The surface covered by this nanobody lay mostly on the helices of a response regulator transcription factor from Algoriphagus and extended over the loops beside them. It offered a mixture of charged side chains, small polar groups and nonpolar patches. Every judgement of binding below came from a predicted interface, so structures and outcomes alike were computed, not measured.

Target sequence: MPISHSTQRPQSRLNILSKREKQIANLVAEGLTSSEIAKQLFLSDLTVNTHRRNLIQKLGLKNSAQLVAFIQNLKYSES

Starting nanobody (VHH): QVQLQESGGGLEQPGGSLRLSCATSGVTGTIDIMGWYRQAPGKQRELVATFQSDGDRFYADFVEGRFTISRDNAKNTVYLQMNGLRPEDTAVYYCHAEIDDPRRGTLDEYWGQGTQVTVSS

The two are predicted to dock like this:
């Protein structure tokens, strides 16, 4: 089935992220620190912070607090 | 070596007030965002409030107008004024800061050790 081209919703914007970036975004929204995320995903803190910066910029956001709010709004609009 | 130090926690009655402080040391540049998270036993850490370098503020919905975040303009110190305290506000409150480092391509994150807030019914 073709993917809808009309979706500019927050779910569509998550598709611009890599698999790793999606994992990190969700864990940030769950309240994990970069060190906790690094341990869970077997990455370094540096790598996690690099991914955090990149995914936040790709989504047009400024910081992790905006990311948390963005992800939480996605979950509530899906329920 | 950026370090964050929380203070101001303690025991309060429902409806009471506390003022949390977060002082920074070791900062050589501008902190892009500072704020507060909290974690009750057995729960995930959750965002409470932020203060951005441009002056914008964010509050989680559960704050319901009871908390106010502010910053000392000169010192990269943030405060959380907590009014109308409820037993469900019982948690460790952590100061949090982020600094964008474009040379390294990272968004660097710093956490304090936490200050306990207890609201007994």
């Amino acid at each position: 089935m073709p993917i809808s081209h009309s979706t500019q919703r927050p779910q569509s914007r998550l598709n611009i992220l890599s698999k790793r970036e999606k994992q990190i975004a969700n864990l940030v929204a769950e309240g994990l620190t970069s060190s906790e995320i690094a341990k869970q995903l077997f990455l370094s803190d540096l790598t996690v912070n690099t991914h955090r910066r990149n995914l936040i910029q790709k989504l047009g956001l400024k910081n992790s607090a905006q990311l948390v709010a963005f992800i939480q709004n996605l979950k509530y609009s899906e329920s | 070596q950026v370090q964050l130090q929380e203070s101001g926690g303690g025991l309060e009655q429902p409806g009471g007030s506390l003022r949390l402080s977060c002082a920074t040391s070791g900062v050589t540049g501008t902190i892009d965002i500072m704020g507060w998270y909290r974690q009750a036993p057995g729960k995930q850490r959750e965002l409470v409030a932020t203060f951005q370098s441009d002056g914008d503020r964010f509050y989680a919905d559960f704050v319901e107008g009871r908390f106010t975040i502010s910053r000392d303009n000169a010192k990269n110190t943030v405060y959380l004024q907590m009014n109308g305290l409820r037993p469900e506000d019982t948690a460790v409150y952590y100061c949090h800061a982020e600094i964008d480092d474009p040379r390294r391509g990272t968004l660097d994150e710093y956490w304090g050790q936490g200050t306990q807030v207890t609201v007994s019914s």

Residues are numbered sequentially along each chain, not by an antibody scheme. In the starting model, the binder's CDR3 loop lay across target residues S34, N49, T50, R52, R53 and S64. CDR1 and CDR2 met the target around K62, N63 and A65, while the framework reached T33, E36 and A65. Each step was made from, and compared with, the best design so far, called the reference.

## Step 1: T30S+I33S+G105R

With T30S+I33S+G105R, predicted affinity increased greatly. In CDR1, neither threonine nor serine at position 30 had a lasting contact with the target, and the packing of I33 against target N63 became a light touch with serine. In CDR3, R105 only grazed target T50 and R53, as the glycine had. The pose shifted, and a smaller residue at position 33 may have let the binder settle more comfortably. The contacts did not explain the size of the gain, however, and no single change could be credited. All three were carried forward in the new reference.

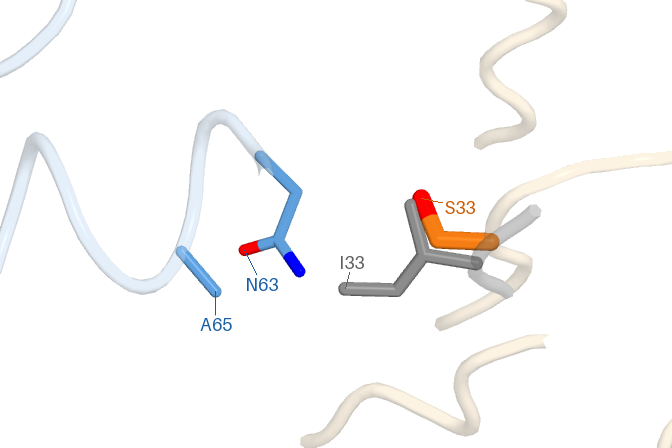
Binder change I33S near target N63 and A65, with the old side chain in gray, the new one in orange and target residues in blue. In every panel, a dashed line is a polar contact in that particular model; a bond that most other predictions lack is treated as absent in the text.

## Step 2: S33R

S33R was predicted to be severely damaging, and serine was kept. The small CDR1 residue had rested lightly against target N63, whereas the arginine variant could not be placed reliably on the target. A long, positive side chain may have been too bulky for this spot, or unwelcome so near target K62.

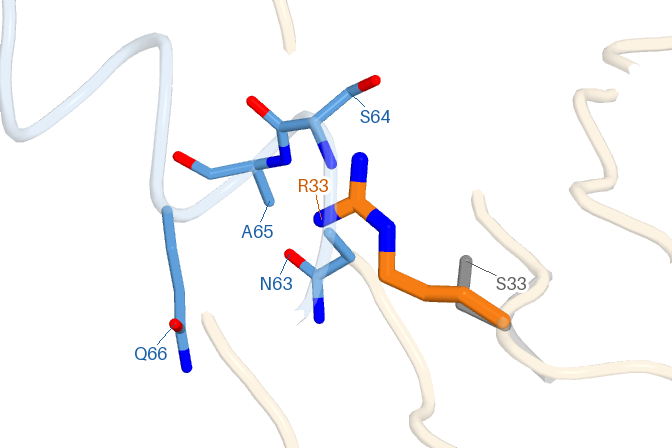
S33R laid onto the reference pose, with target N63, S64, A65 and Q66.

## Step 3: E98I

Predicted binding was greatly reduced by E98I, which was discarded. In the reference, this CDR3 glutamate formed a salt bridge with target R52, lay against target S64 and hydrogen-bonded to both its backbone and side chain. With isoleucine, no dependable binding arrangement emerged. A branched hydrocarbon can neither balance a charge nor accept hydrogen bonds, which probably left those target groups without a partner.

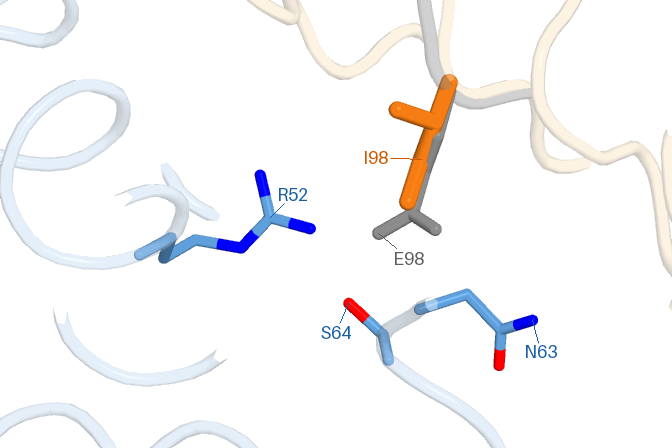
E98I superimposed on the reference pose, beside target R52, N63 and S64.

## Step 4: E98P

The modelled interaction became much weaker with E98P, so the reference stood. Proline had no means of replacing the glutamate's polar bonds to target R52 and S64, and the binder's position became uncertain. Its ring might also have distorted the base of CDR3, although the missing carboxylate was a simpler explanation that covered isoleucine too.

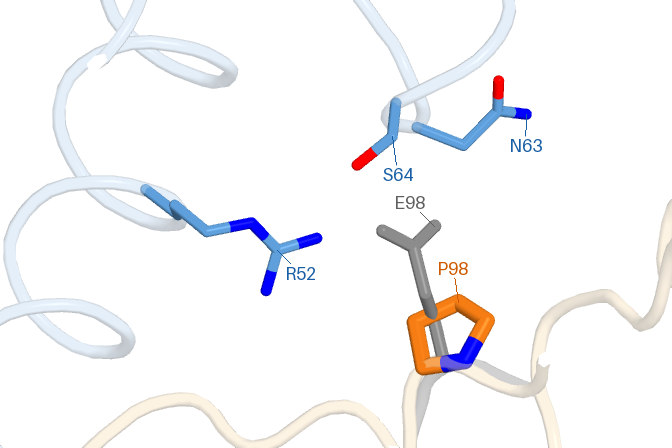
E98P placed on the reference pose, with target R52, N63 and S64.

## Step 5: E109A

E109A sharply decreased predicted affinity and was not retained. Near the other end of CDR3, E109 had hydrogen-bonded to the backbone and side chain of target S34, while lying along target R52 and forming a salt bridge with it. The alanine variant yielded no trustworthy complex. A methyl group lacks both the reach and the charge for that role, and the result suggested that target R52 was best held by binder E98 and E109 together.

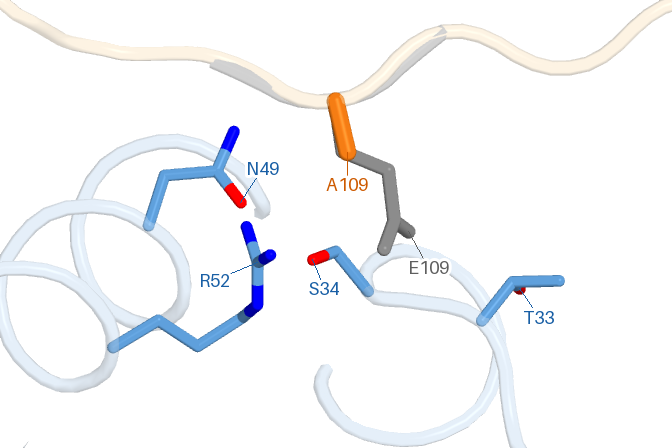
E109A overlaid on the reference pose, among target T33, S34, N49 and R52.

## Step 6: E98D

After E98D, predicted binding was far poorer, and glutamate stayed. Aspartate preserved the negative charge on a side chain shorter by one methylene, yet the variant had no well-defined placement. Charge alone therefore seemed insufficient. The carboxylate probably needed the full length of glutamate to engage target R52 and S64 at once.

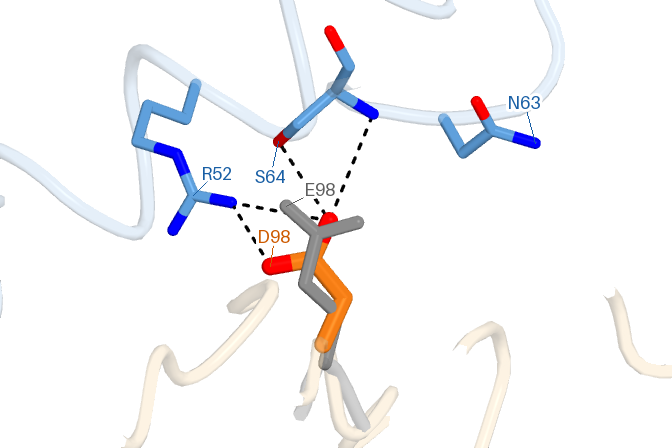
E98D shown with target R52, N63 and S64.

## Step 7: D108S

D108S made the modelled interaction much weaker and was set aside. This CDR3 aspartate had only brushed target N49. Serine kept no consistent contact, and the binder adopted a different pose. So slight a contact did not account for the loss, though D108 may have helped to shape the loop that presented its neighbours, L107 and E109.

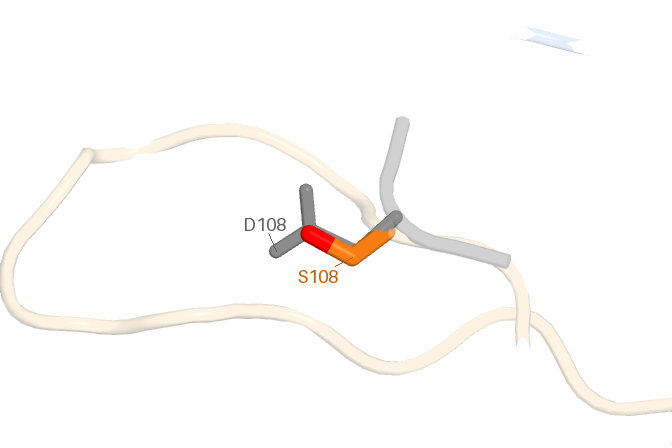
D108S with the old binder laid onto the new pose, where no target residue is near enough to be drawn.

## Step 8: D100E

Predicted affinity decreased steeply with D100E, leaving the reference in place. Both acids formed a salt bridge from CDR3 to target R53, so the visible differences lay elsewhere: binder R104 gained packing against target L46, and binder L107 lost its packing against target R52. Accommodating the longer acid may have displaced the loop, preserving the salt bridge at the expense of the surrounding fit.

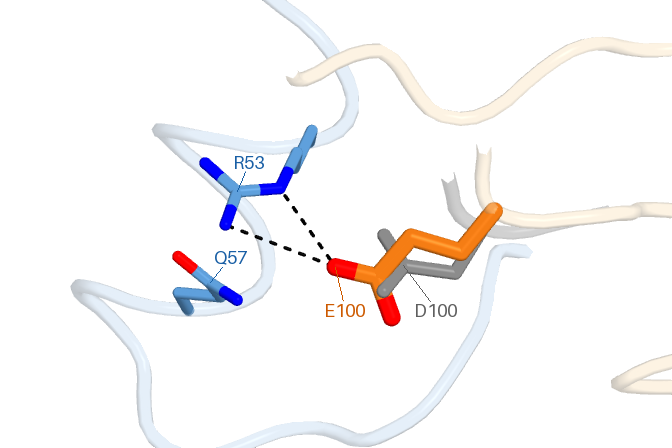
D100E beside target R53 and Q57.

## Step 9: Q52E

Q52E left predicted binding essentially unchanged. The binder's CDR2 glutamine had hydrogen-bonded to target N63, and glutamate kept that partner while also bonding to target Q66. The added bond brought no clear benefit, perhaps because it only repaid the cost of drawing a charged group out of water. The reference kept Q52.

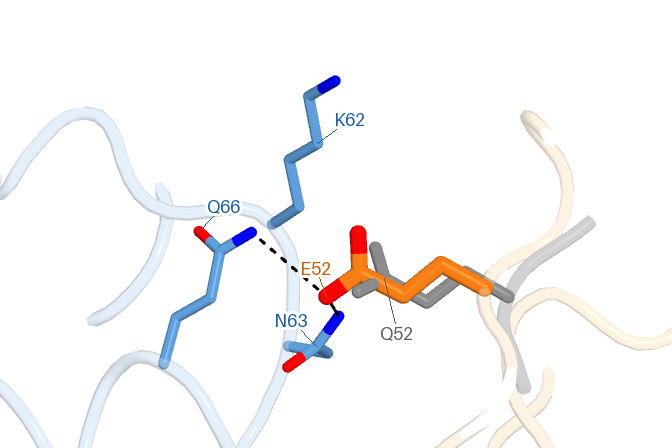
Q52E near target K62, N63 and Q66.

## Step 10: E98L

E98L was predicted to be highly damaging and went no further. Where glutamate had linked target R52 and S64, leucine gave no credible docking arrangement. It is roughly as large as glutamate and, unlike isoleucine, does not branch next to the backbone. Filling the space was apparently no substitute for a correctly placed carboxylate.

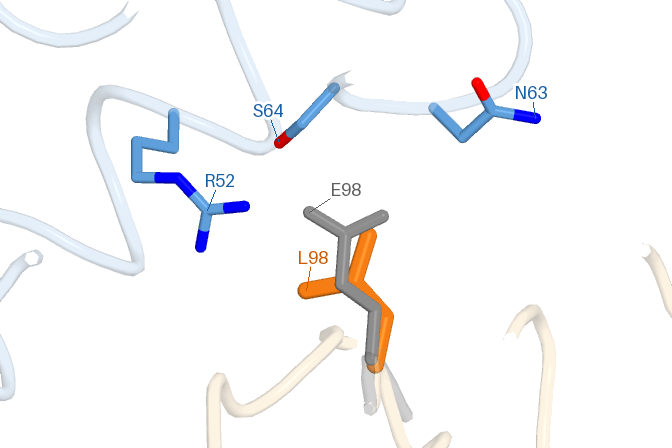
E98L laid onto the reference pose, with target R52, N63 and S64.

## Step 11: Q52D

Predicted binding was improved by Q52D, and this variant became the reference. The CDR2 residue exchanged its hydrogen bond to target N63 for a salt bridge with target K62, a lysine that binder D54 had engaged in the starting design. Glutamate had brought the same charge to this position without forming that bridge. The shorter aspartate thus appeared to hold its carboxylate where the lysine could use it, the reverse of the length preference at binder position 98.

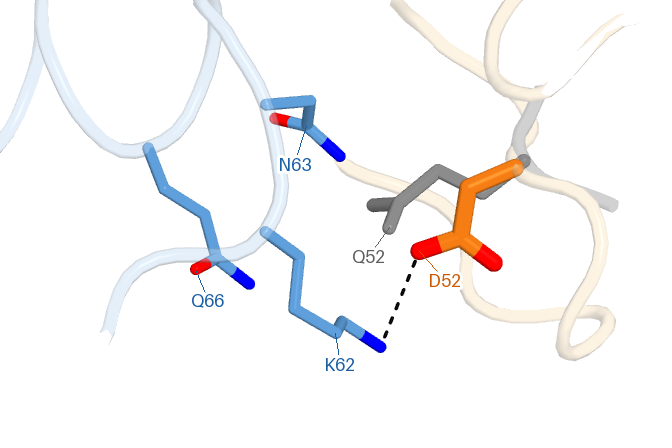
Q52D near target K62, N63 and Q66.

## Step 12: R105S+L107P+E109L

Together, R105S+L107P+E109L greatly decreased predicted affinity, and none of these CDR3 changes was kept. R105 had only skimmed target T50 and R53, but L107 had rested against target R53 and made a backbone-to-backbone hydrogen bond with target N49, and E109 had held target S34 and R52. The variant could not be positioned with confidence. Proline lacks a backbone amide hydrogen and may have disturbed the pairing with N49, while leucine removed the carboxylate at position 109. This step could not separate their effects.

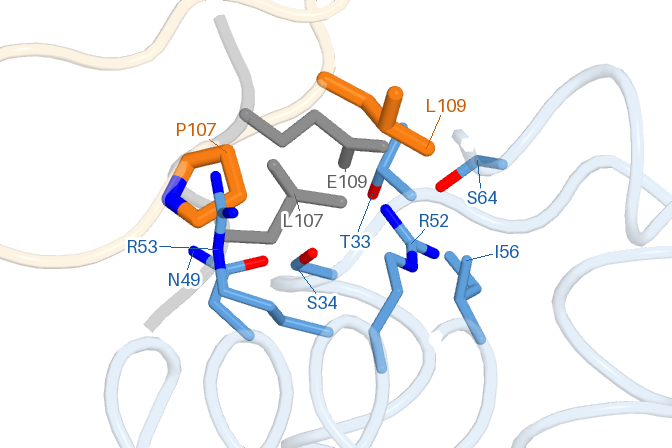
E109L and L107P with target T33, S34, N49, R52, R53, I56 and S64.

## Step 13: E109L

On its own, E109L made the modelled interaction far weaker and was likewise dropped. Again no reliable complex emerged, so this change was sufficient for a loss like that of step 12, although that did not show the other two to be harmless. Leucine could in principle lie along target R52, but like alanine it could neither pair with that charge nor hydrogen-bond to target S34 through its side chain. Both replacements pointed to a need for the polar end of glutamate.

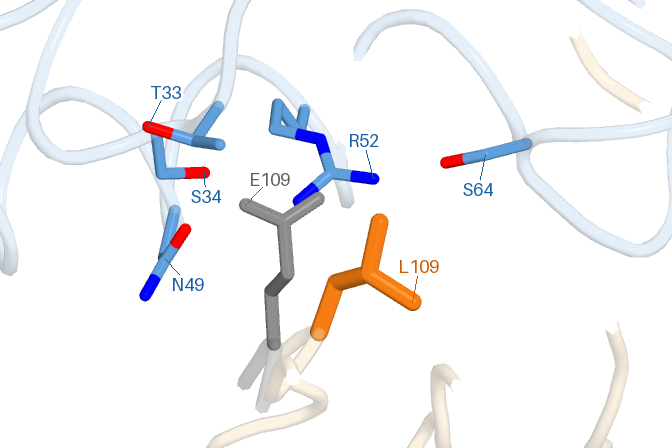
E109L superimposed on the reference pose, with target T33, S34, N49, R52 and S64.

## Step 14: E98S

E98S strongly reduced predicted binding, and the reference was retained. The binder again lacked a convincing placement. Serine can form hydrogen bonds, but it is short and neutral, and presumably could not span target R52 and S64 as glutamate had. Nonpolar, cyclic, shorter acidic and small polar replacements had now all fared poorly here.

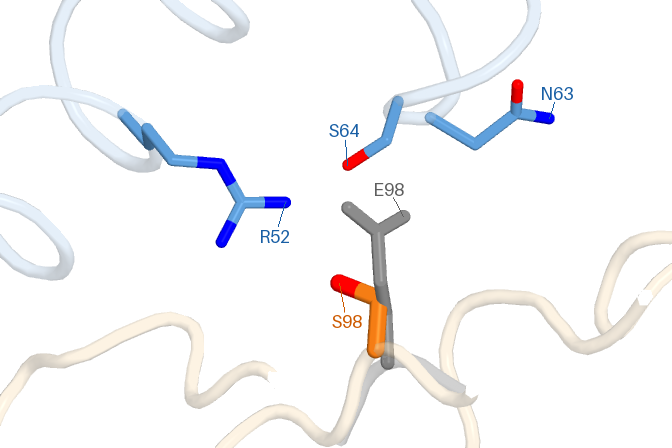
E98S beside target R52, N63 and S64.

## Step 15: L107K

With L107K, predicted affinity decreased markedly, so leucine remained. Lysine preserved the main-chain hydrogen bond to target N49 and the packing against target R53, and it also reached target I56. These contacts alone did not explain the loss. One plausible cause was the positive charge brought next to R53, where leucine had offered a neutral surface to the arginine's hydrocarbon stem.

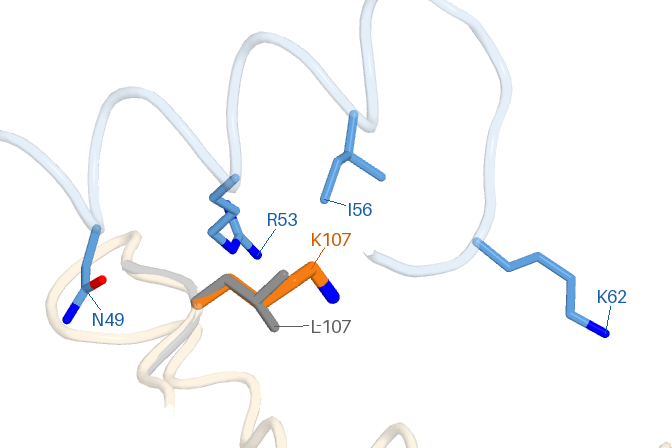
L107K among target N49, R53, I56 and K62.

## Step 16: S33Y+R105Q+L107N

The combination S33Y+R105Q+L107N was predicted to be very damaging and was rejected. In the current reference, S33 sat against target N63. The variant took a different pose, in which Y33 hydrogen-bonded to target E21 and lay against both E21 and H51. Neither Q105 nor N107 held a stable contact, so the light touch of R105 and the grip of L107 on target N49 and R53 were gone. Bulk at position 33 or the loss of leucine may have disfavored the original arrangement, but neither effect was isolated.

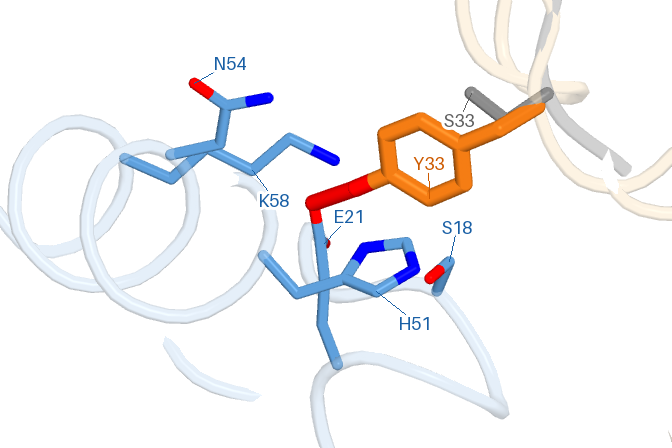
S33Y with the old binder laid onto the new pose, showing target S18, E21, H51, N54 and K58.

## Step 17: P102I

P102I was predicted to be tolerated, with no clear gain or loss, and the reference kept proline. Either residue made only glancing contact with target R53. This part of CDR3 seemed to contribute little directly, and the loop apparently did not depend on the rigidity of the proline ring.

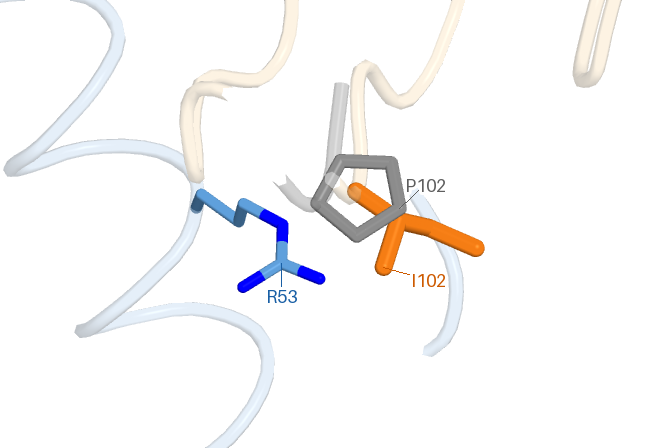
P102I next to target R53.

## The resulting design and the target's preferences

The best design overall was the reference established in step 11. It carried T30S+I33S+Q52D+G105R, its interface was modelled with confidence, and its predicted binding was greatly improved over that of the starting nanobody.

Final sequence: QVQLQESGGGLEQPGGSLRLSCATSGVTGSIDSMGWYRQAPGKQRELVATFDSDGDRFYADFVEGRFTISRDNAKNTVYLQMNGLRPEDTAVYYCHAEIDDPRRRTLDEYWGQGTQVTVSS

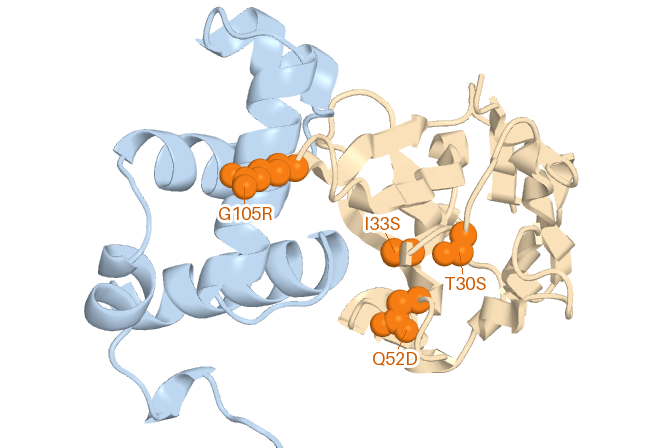
The whole final complex, with the target in pale blue, the binder in pale orange and side chains that differ from the start as orange spheres.

Above all, the predictions favored acidic side chains of the right length opposite the target's basic residues. In CDR3, this meant glutamate at position 98 for target R52 and S64, glutamate at 109 for target R52 and S34, and aspartate at 100 for target R53. In CDR2, aspartate was preferred at position 52, where it shared target K62 with binder D54 and D56 in the final model.

Around these charges, the predictions favored leucine at binder position 107, with its backbone paired to target N49, and aspartate at 108 despite its scant contact. A small residue appeared to suit position 33, although serine was introduced only alongside S30 and R105. Further packing came from binder T106 against target L46, N49 and T50, and from binder L47, T50 and F58 over the nonpolar patch of target A65, V68 and A69. Framework residues Q44, R45 and W111 covered target E30, G31, T33 and E36. These supporting positions were never varied, so their preferences remained unknown, while position 102 accepted isoleucine in place of proline.

The changes to avoid, according to the predictions, were removing or shortening the acid at binder position 98, removing it at 108 or 109, lengthening it at 100, and placing a long, positive side chain at 33 or 107. On this surface, neither a conserved charge nor an added contact guaranteed better predicted binding, which seemed to depend on where each charged group was held.